A minibinder against a Planctomycetota acylphosphatase

The target was an acylphosphatase from Planctomycetota, possibly a single domain of the full protein. Its binding site consisted mainly of helical surface and adjoining loops, where aromatic and aliphatic side chains lay among several arginines.

Target sequence: MNESSEETGRRLRVIYHGRVQGVGFRFTTASLARRYPVVGYVRNVPNGTVELVVEGEAGAVDEFLQAIERTFRGYIHNWDVVELPPGERFERFEIRY

Starting minibinder, 91 residues: MVTVFEDENGNIVAINDEGHAIIIAPYKISLAFYDENGNLKIYIVHEFKKPLSDEEFEKLIRDALDDAFGGEYKEELEELRRRYREMRRRQ

Co-folded model of the target and the binder:
Amino acid sequence: MNESSEETGRRLRVIYHGRVQGVGFRFTTASLARRYPVVGYVRNVPNGTVELVVEGEAGAVDEFLQAIERTFRGYIHNWDVVELPPGERFERFEIRY
Amino acid sequence: MVTVFEDENGNIVAINDEGHAIIIAPYKISLAFYDENGNLKIYIVHEFKKPLSDEEFEKLIRDALDDAFGGEYKEELEELRRRYREMRRRQ
């Protein structure tokens, strides 16, 4: 029986818009990530948005994203989500500068 | 405006006009802020097995000031460095 690498979790890029820089978004998101089996990174984008790339089991990713949204409700105005193809491998969740 | 002081537990606190704060203890740094419902949320963002060196502290706090308050805050950075050295000596 061949093991299929397609039995995978979810790998997403999320771009957060709003008052999302200078409010503790990156450090808080990294703290929240420790509560879920997810990997990836969060960083400030020079245009004033925040980029999150997250990979993990679909349920865990969904719960993690919901935790971020609840924490920063009132700061996040909206976000764009794109499913990413296989690519960079992550061993942990980190803040990128 | 960022105000720096020592709380009743001996922690160093840097807080802005919105009530967002960086809380510094000998082995732990946390962020605190009020959510949209007015509830205080505190997140531990770094824990250490031993106190940070001056260089480690400066790098971390520079990043925390930028993330939490959106700026360099050079005068407050220097005050935080001085206070942390004193706190470290008491360990």
């Amino acid at each position: 029986m061949n093991e299929s690498s397609e039995e995978t979790g979810r790998r997403l890029r999320v771009i957060y818009h709003g008052r999302v820089q200078g409010v503790g978004f990156r450090f808080t998101t990294a703290s929240l990530a420790r509560r879920y089996p997810v990997v990836g990174y969060v960083r400030n984008v020079p245009n004033g948005t925040v980029e999150l790339v997250v990979e993990g089991e679909a349920g865990a990713v969904d719960e993690f994203l919901q935790a971020i949204e609840r924490t920063f409700r009132g700061y996040i105005h909206n976000w764009d989500v794109v499913e990413l193809p296989p690519g960079e491998r992550f061993e942990r969740f980190e803040i990128r500068y | 405006m960022v105000t720096v002081f020592e709380d009743e537990n001996g922690n160093i606190v840097a807080i802005n006009d919105e009530g967002h704060a960086i809380i510094i203890a000998p082995y732990k740094i946390s962020l605190a802020f009020y959510d949209e419902n007015g509830n205080l949320k505190i997140y531990i963002v770094h824990e250490f097995k031993k106190p940070l060196s001056d260089e480690e502290f400066e790098k971390l706090i520079r990043d925390a000031l930028d993330d939490a308050f959106g700026g360099e805050y050079k005068e407050e950075l220097e005050e935080l460095r001085r206070r942390y050295r004193e706190m470290r000596r008491r360990q």

All structures and binding outcomes described here came from computation, not experiment.

In the starting model, the binder's strands and first helix met the target around Phe27, and its acidic side chains paired with the target's Arg19 and Arg26. Each mutant was made from the best design so far, called the current lead, and compared with it.

1. The mutant combining Glu36 to Gln with His46 to Lys was predicted to be affinity-enhancing. In a binder loop, Glu36 had rested against the target's Arg73. Gln kept that contact and added a hydrogen bond to the arginine's backbone, a role suited to an amide, which can donate as well as accept. Strand position 46 stayed peripheral, grazing the target's Arg34 instead of Phe27. Elsewhere, binder Leu31 gained contact with target Gly24, and binder Phe33 lost contact with target Thr28. Neither change could take sole credit, and both were carried forward.

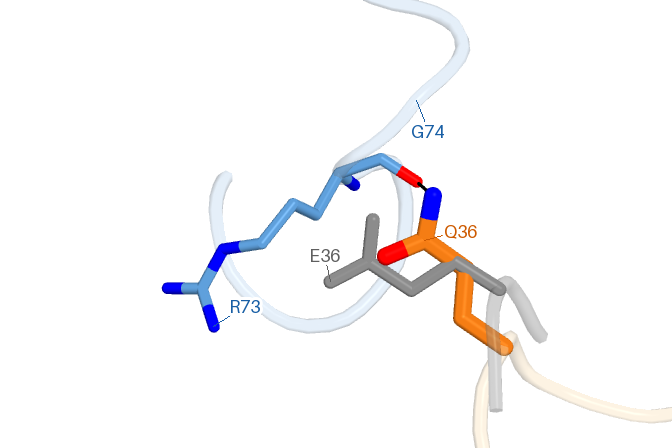
Glu36 to Gln beside target Arg73 and Gly74, with the old side chain gray, the new one orange and target residues blue. Each close-up shows one of several predicted models, with close polar atoms joined by dashes; the discussion ignores those that don't recur across predictions.

2. The binder bearing His20 to Gln and Ile44 to Gly was expected to stick to the target far worse than the current lead. His20 had lain against the target's Tyr75 and hydrogen-bonded to it, while the backbone of Ile44 bonded to the target's Ser31 and Arg34. The mutant could not be placed reliably. Losing the histidine ring or loosening a strand with glycine might each have been responsible.

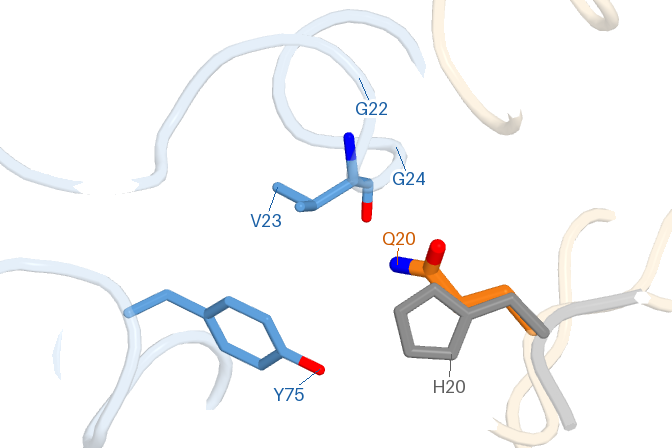
His20 to Gln, overlaid on the earlier pose, near target Val23 and Tyr75.

3. With Tyr43 to Leu and Asp67 to Gly, the binder was predicted to engage the target far less tightly than the current lead. Strand residue Tyr43 had contacted the target's Thr28, Leu32 and Thr71, hydrogen-bonding to the last. Helix residue Asp67 had formed a salt bridge with target Arg26 and hydrogen bonds to the backbone of Arg26 and Phe27. Neither replacement side chain could supply those polar interactions, and no dependable binding mode emerged.

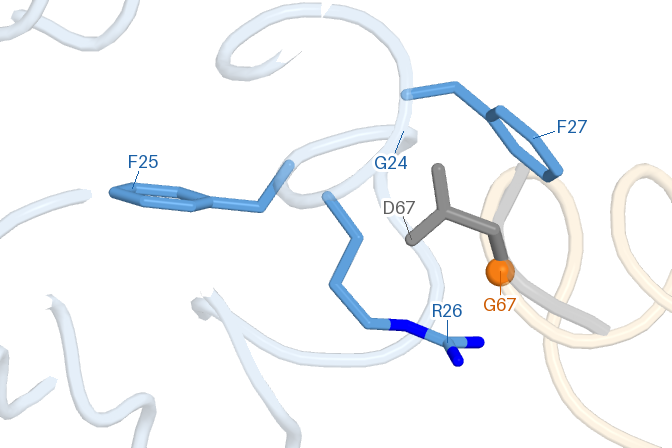
Asp67 to Gly, overlaid on the earlier pose, beside target Gly24, Arg26 and Phe27.

4. Ala64 to Gly was evaluated for its effect on binding, and the prediction was strongly unfavorable. Both residues made only marginal contact with the target's Phe27, so the contacts did not explain the loss. Glycine may have weakened the binder's helix or left a gap beside the ring.

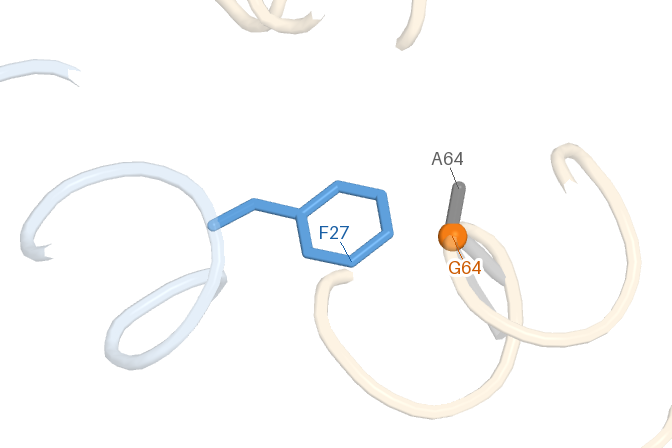
Ala64 to Gly beside target Phe27.

5. The mutant pairing Ala68 to Leu with Phe69 to Trp was computed to be strongly affinity-lowering. In the binder's helix, Ala68 had skimmed the target loop from Gly22 to Gly24, and Phe69 had just reached Gly22. The mutant's position on the target was uncertain. Either larger side chain may have crowded this close approach to the target backbone.

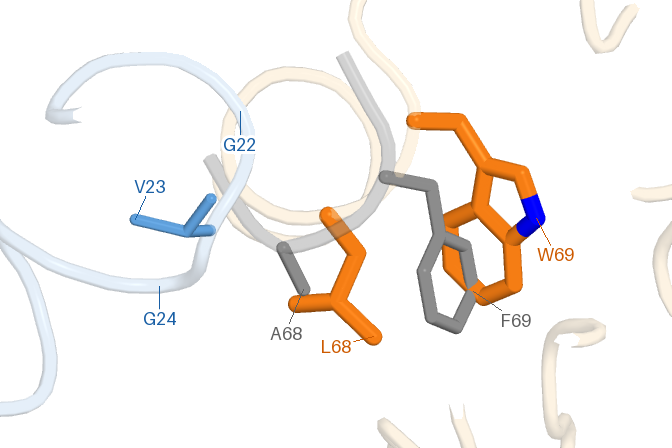
Ala68 to Leu and Phe69 to Trp, overlaid on the earlier pose, near target Gly22, Val23 and Gly24.

6. The binder bearing Ala64 to Thr was expected to stick about as well as the current lead, which was retained. Like alanine, the short threonine only brushed the target's Phe27. A hydrogen bond between binder Asp63 and target Tyr97 disappeared at no evident cost.

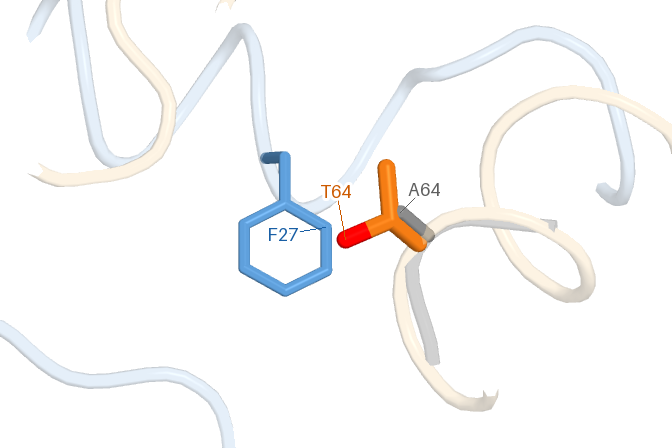
Ala64 to Thr beside target Phe27.

7. With Ala68 to Pro, the binder was modelled as engaging the target far less tightly than the current lead. Alanine's light contact with the target's Gly22 to Gly24 loop gave way to an unresolved binding mode. Proline lacks an amide hydrogen and may have distorted the helix immediately beside the binder's Asp67.

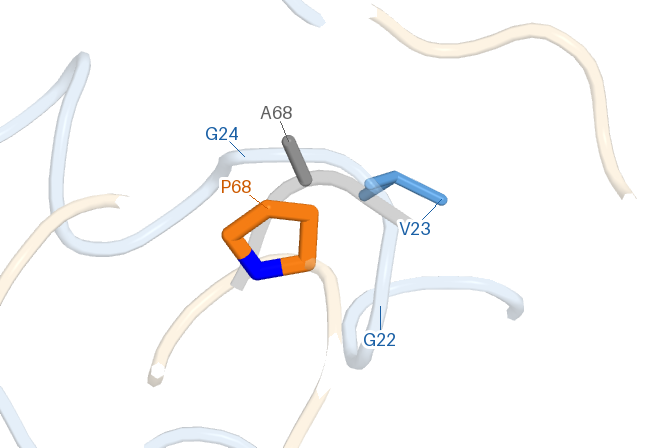
Ala68 to Pro near target Gly22, Val23 and Gly24.

8. Asp66 to Tyr and Phe69 to Ile were evaluated together, and their predicted effect was strongly unfavorable. Tyrosine removed the charge that had paired with the target's Arg26, while isoleucine put a branched side chain, less suited to a helix, near the target's Gly22. No trustworthy complex was obtained, and the two effects could not be separated.

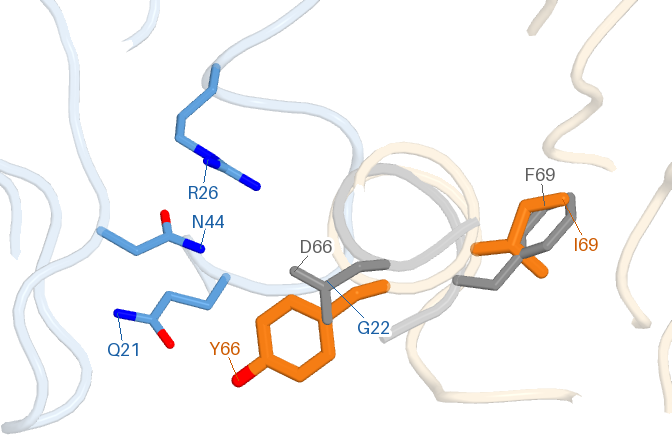
Asp66 to Tyr and Phe69 to Ile near target Gln21, Gly22, Arg26 and Asn44.

9. The Ile44 to Tyr mutant was predicted to be strongly affinity-lowering. Ile44 had bonded to the target's Ser31 and Arg34 through its backbone, which tyrosine shares, yet the mutant had no well-defined placement. Isoleucine's shape may have been needed to hold the strand in position.

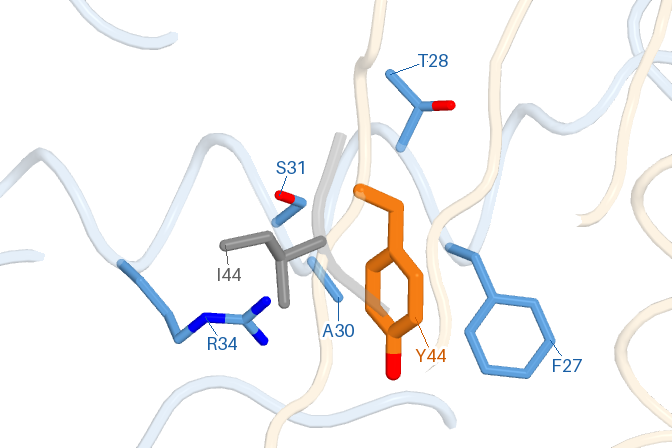
Ile44 to Tyr, overlaid on the earlier pose, near target Phe27, Ser31 and Arg34.

10. The binder bearing Asp63 to Glu was expected to stick about as well as the current lead and did not replace it. The longer acid still lay against the target's Phe27 and Tyr97 but lost the hydrogen bond to Tyr97. As in mutant 6, that bond appeared dispensable.

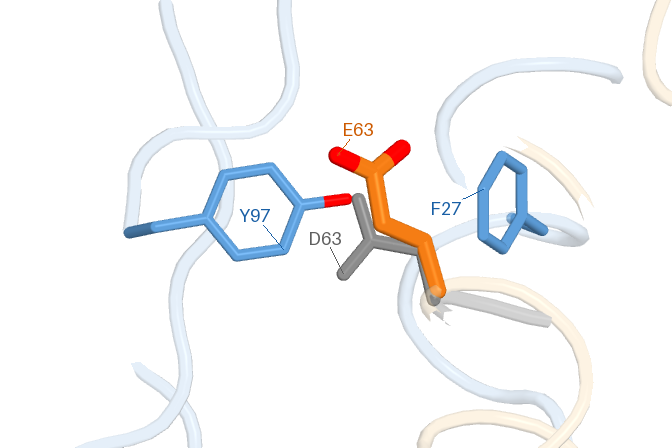
Asp63 to Glu beside target Phe27 and Tyr97.

11. With Phe33 to Ile and Gln36 to Glu, the binder was computed to engage the target far less tightly than the current lead. Strand residue Phe33 had nestled against the target's Thr71 and Phe72, whereas isoleucine only grazed Val23 and Gly24. The restored Glu36 still touched target Arg73 but bonded to the backbone of Gly74 instead, and binder Leu31 lost contact with target Gly24. Lost aromatic packing was a plausible cause, although neither change was tested alone.

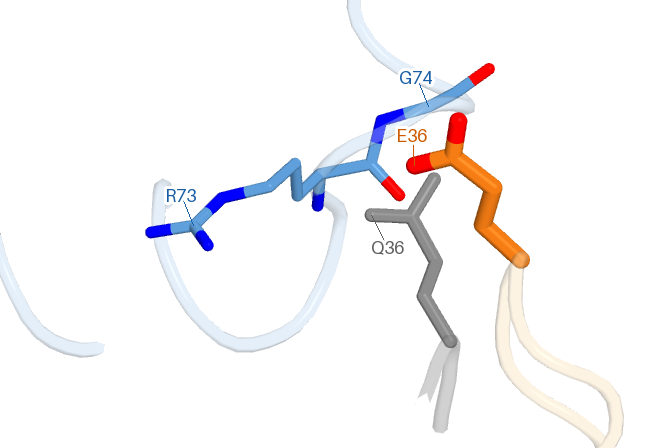
Gln36 to Glu beside target Arg73 and Gly74.

12. Glu18 to Tyr was evaluated next, and the computed verdict was strongly unfavorable. This binder loop residue had formed a salt bridge with the target's Arg19. With a bulky, neutral ring in its place, no credible docking was found, suggesting that the charge pair helped locate the binder.

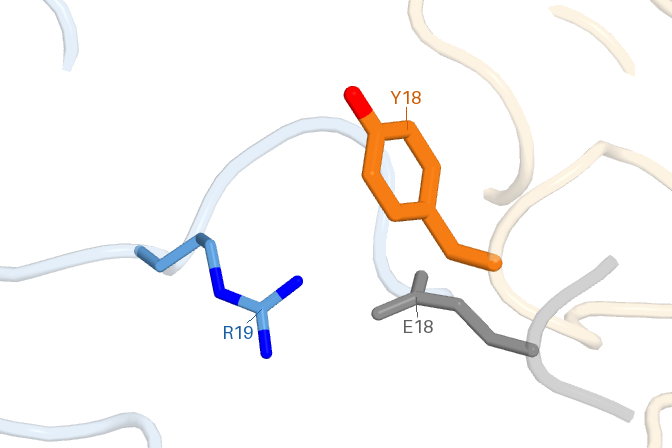
Glu18 to Tyr beside target Arg19.

13. The Ala64 to Leu mutant was predicted to be affinity-enhancing. Where alanine had scarcely reached the target's Phe27, leucine packed against it, although binder Leu31 lost its contact with target Gly24. Leucine favors helices and offers a broad nonpolar surface, which probably explained why it gained where glycine and threonine had not. This mutant became the current lead.

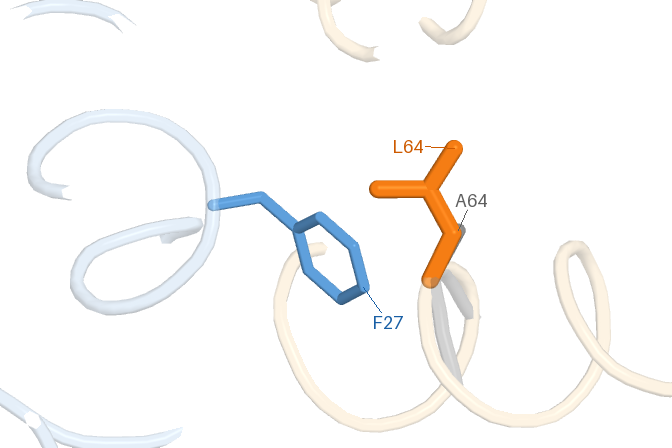
Ala64 to Leu beside target Phe27.

14. The binder bearing Ile44 to Gln was expected to stick far worse than the current lead. The backbone bonds to the target's Ser31 and Arg34 could not be confirmed because the binding mode was uncertain. Together with the tyrosine result, this suggested that the strand depended on a branched, nonpolar side chain here.

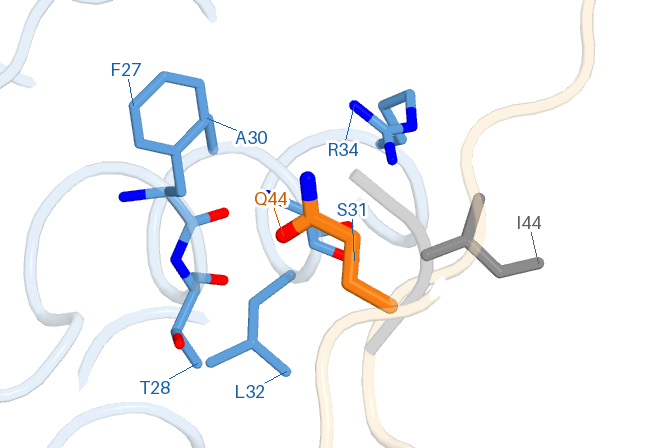
Ile44 to Gln, overlaid on the earlier pose, near target Phe27, Ser31 and Arg34.

15. With Tyr43 to Leu and Leu64 to Lys, the binder was predicted to engage the target far less tightly than the current lead. The first change removed the ring and hydroxyl that met the target's Thr71, and the second put a charge beside the target's Phe27. The complex could not be modelled with confidence. Leu43 had also appeared in mutant 3, but both times with a second change, so its own cost remained unknown.

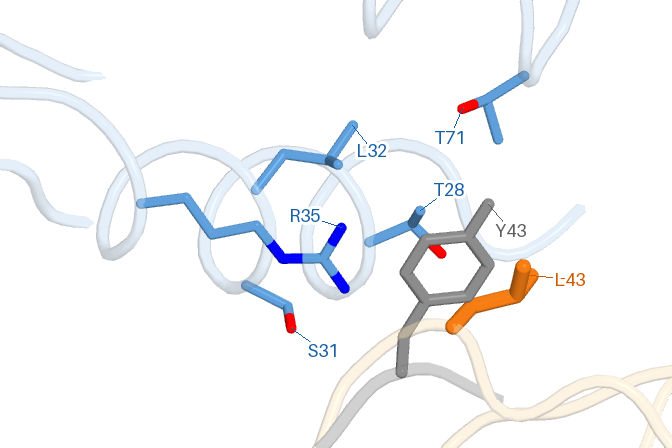
Tyr43 to Leu, overlaid on the earlier pose, near target Thr28, Leu32 and Thr71.

16. Val45 to Phe was evaluated alone, and the prediction was strongly unfavorable. Valine, on a binder strand, had fitted against the target's Phe27, whereas the mutant found no convincing placement. Unlike position 64, this spot apparently had little room for added bulk.

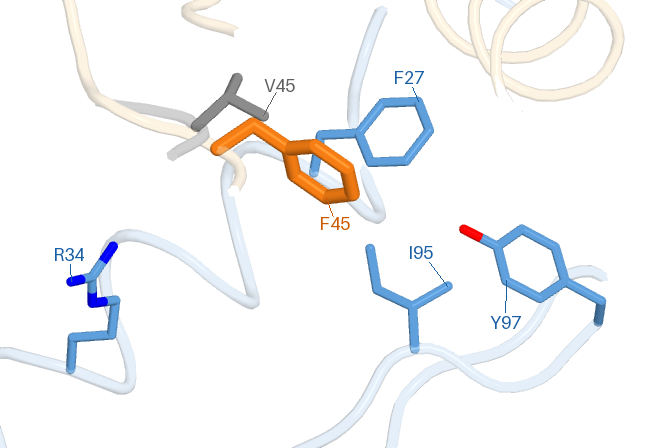
Val45 to Phe near target Phe27, Arg34 and Tyr97.

17. The Glu18 to Gln mutant was computed to be strongly affinity-lowering. The salt bridge to the target's Arg19 dwindled to a slight touch. Because glutamine is nearly the same size as glutamate, this result pointed to charge more clearly than the tyrosine mutant had.

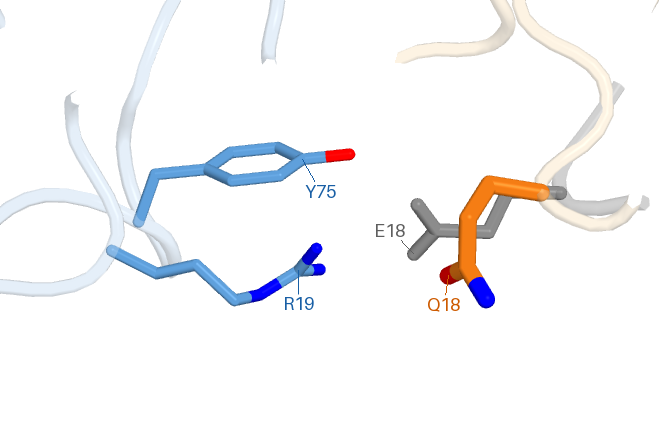
Glu18 to Gln near target Arg19 and Tyr75.

18. The binder bearing Asp66 to Ser was expected to stick about as well as the current lead, which remained in place. Serine gave up the salt bridge to the target's Arg26 and only skimmed Gly22. The binder's Asp67, which also paired with Arg26 in the current lead, may have made that bridge redundant. The loss in mutant 8 therefore more likely reflected tyrosine's bulk or the change at position 69.

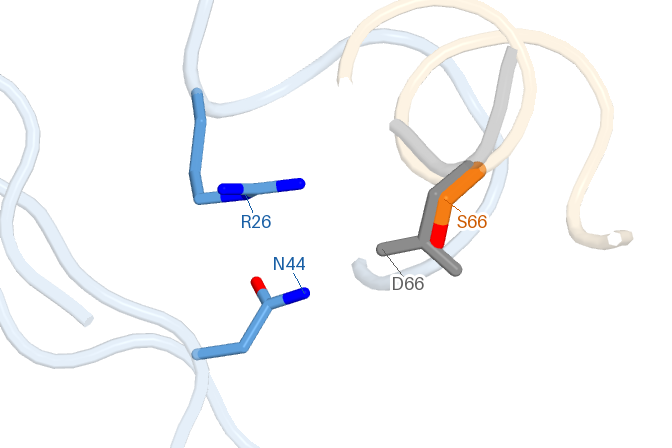
Asp66 to Ser near target Arg26 and Asn44.

The best design overall was mutant 13, carrying Glu36 to Gln, His46 to Lys and Ala64 to Leu. It was predicted to bind far better than the starting design, with a confidently modelled interface. In that model, Gln36 still touched the target's Arg73, but its hydrogen bond was no longer seen.

Final sequence: MVTVFEDENGNIVAINDEGHAIIIAPYKISLAFYDQNGNLKIYIVKEFKKPLSDEEFEKLIRDLLDDAFGGEYKEELEELRRRYREMRRRQ

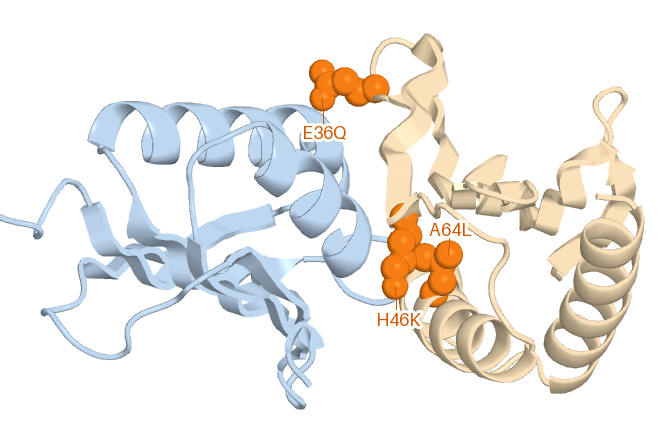
The final complex, with the target pale blue, the binder pale orange and side chains differing from the start shown as orange spheres.

For this target, the predictions favored a close-fitting nonpolar surround for Phe27, supplied by the binder's Leu31, Val45, Leu60 and Leu64. They also favored a negative charge at binder position 18, opposite target Arg19, and isoleucine at position 44, whose backbone met target Ser31 and Arg34. Binder Asp67 fastened the target stretch from Gly22 to Phe27, while the rings of binder His20, Phe33 and Tyr43 covered target Tyr75, Phe72 and Thr71, respectively. These four residues appeared worth keeping, although each was changed only in a double mutant. Gln36 and Lys46 were likewise supported only as a pair.

The binder's Asp63 and Asp66 were more forgiving, accepting glutamate and serine, respectively. The predictions argued against a neutral residue at position 18, tyrosine or glutamine at 44, a large ring at 45, glycine at 64, proline at 68, and added bulk at 68 and 69 together.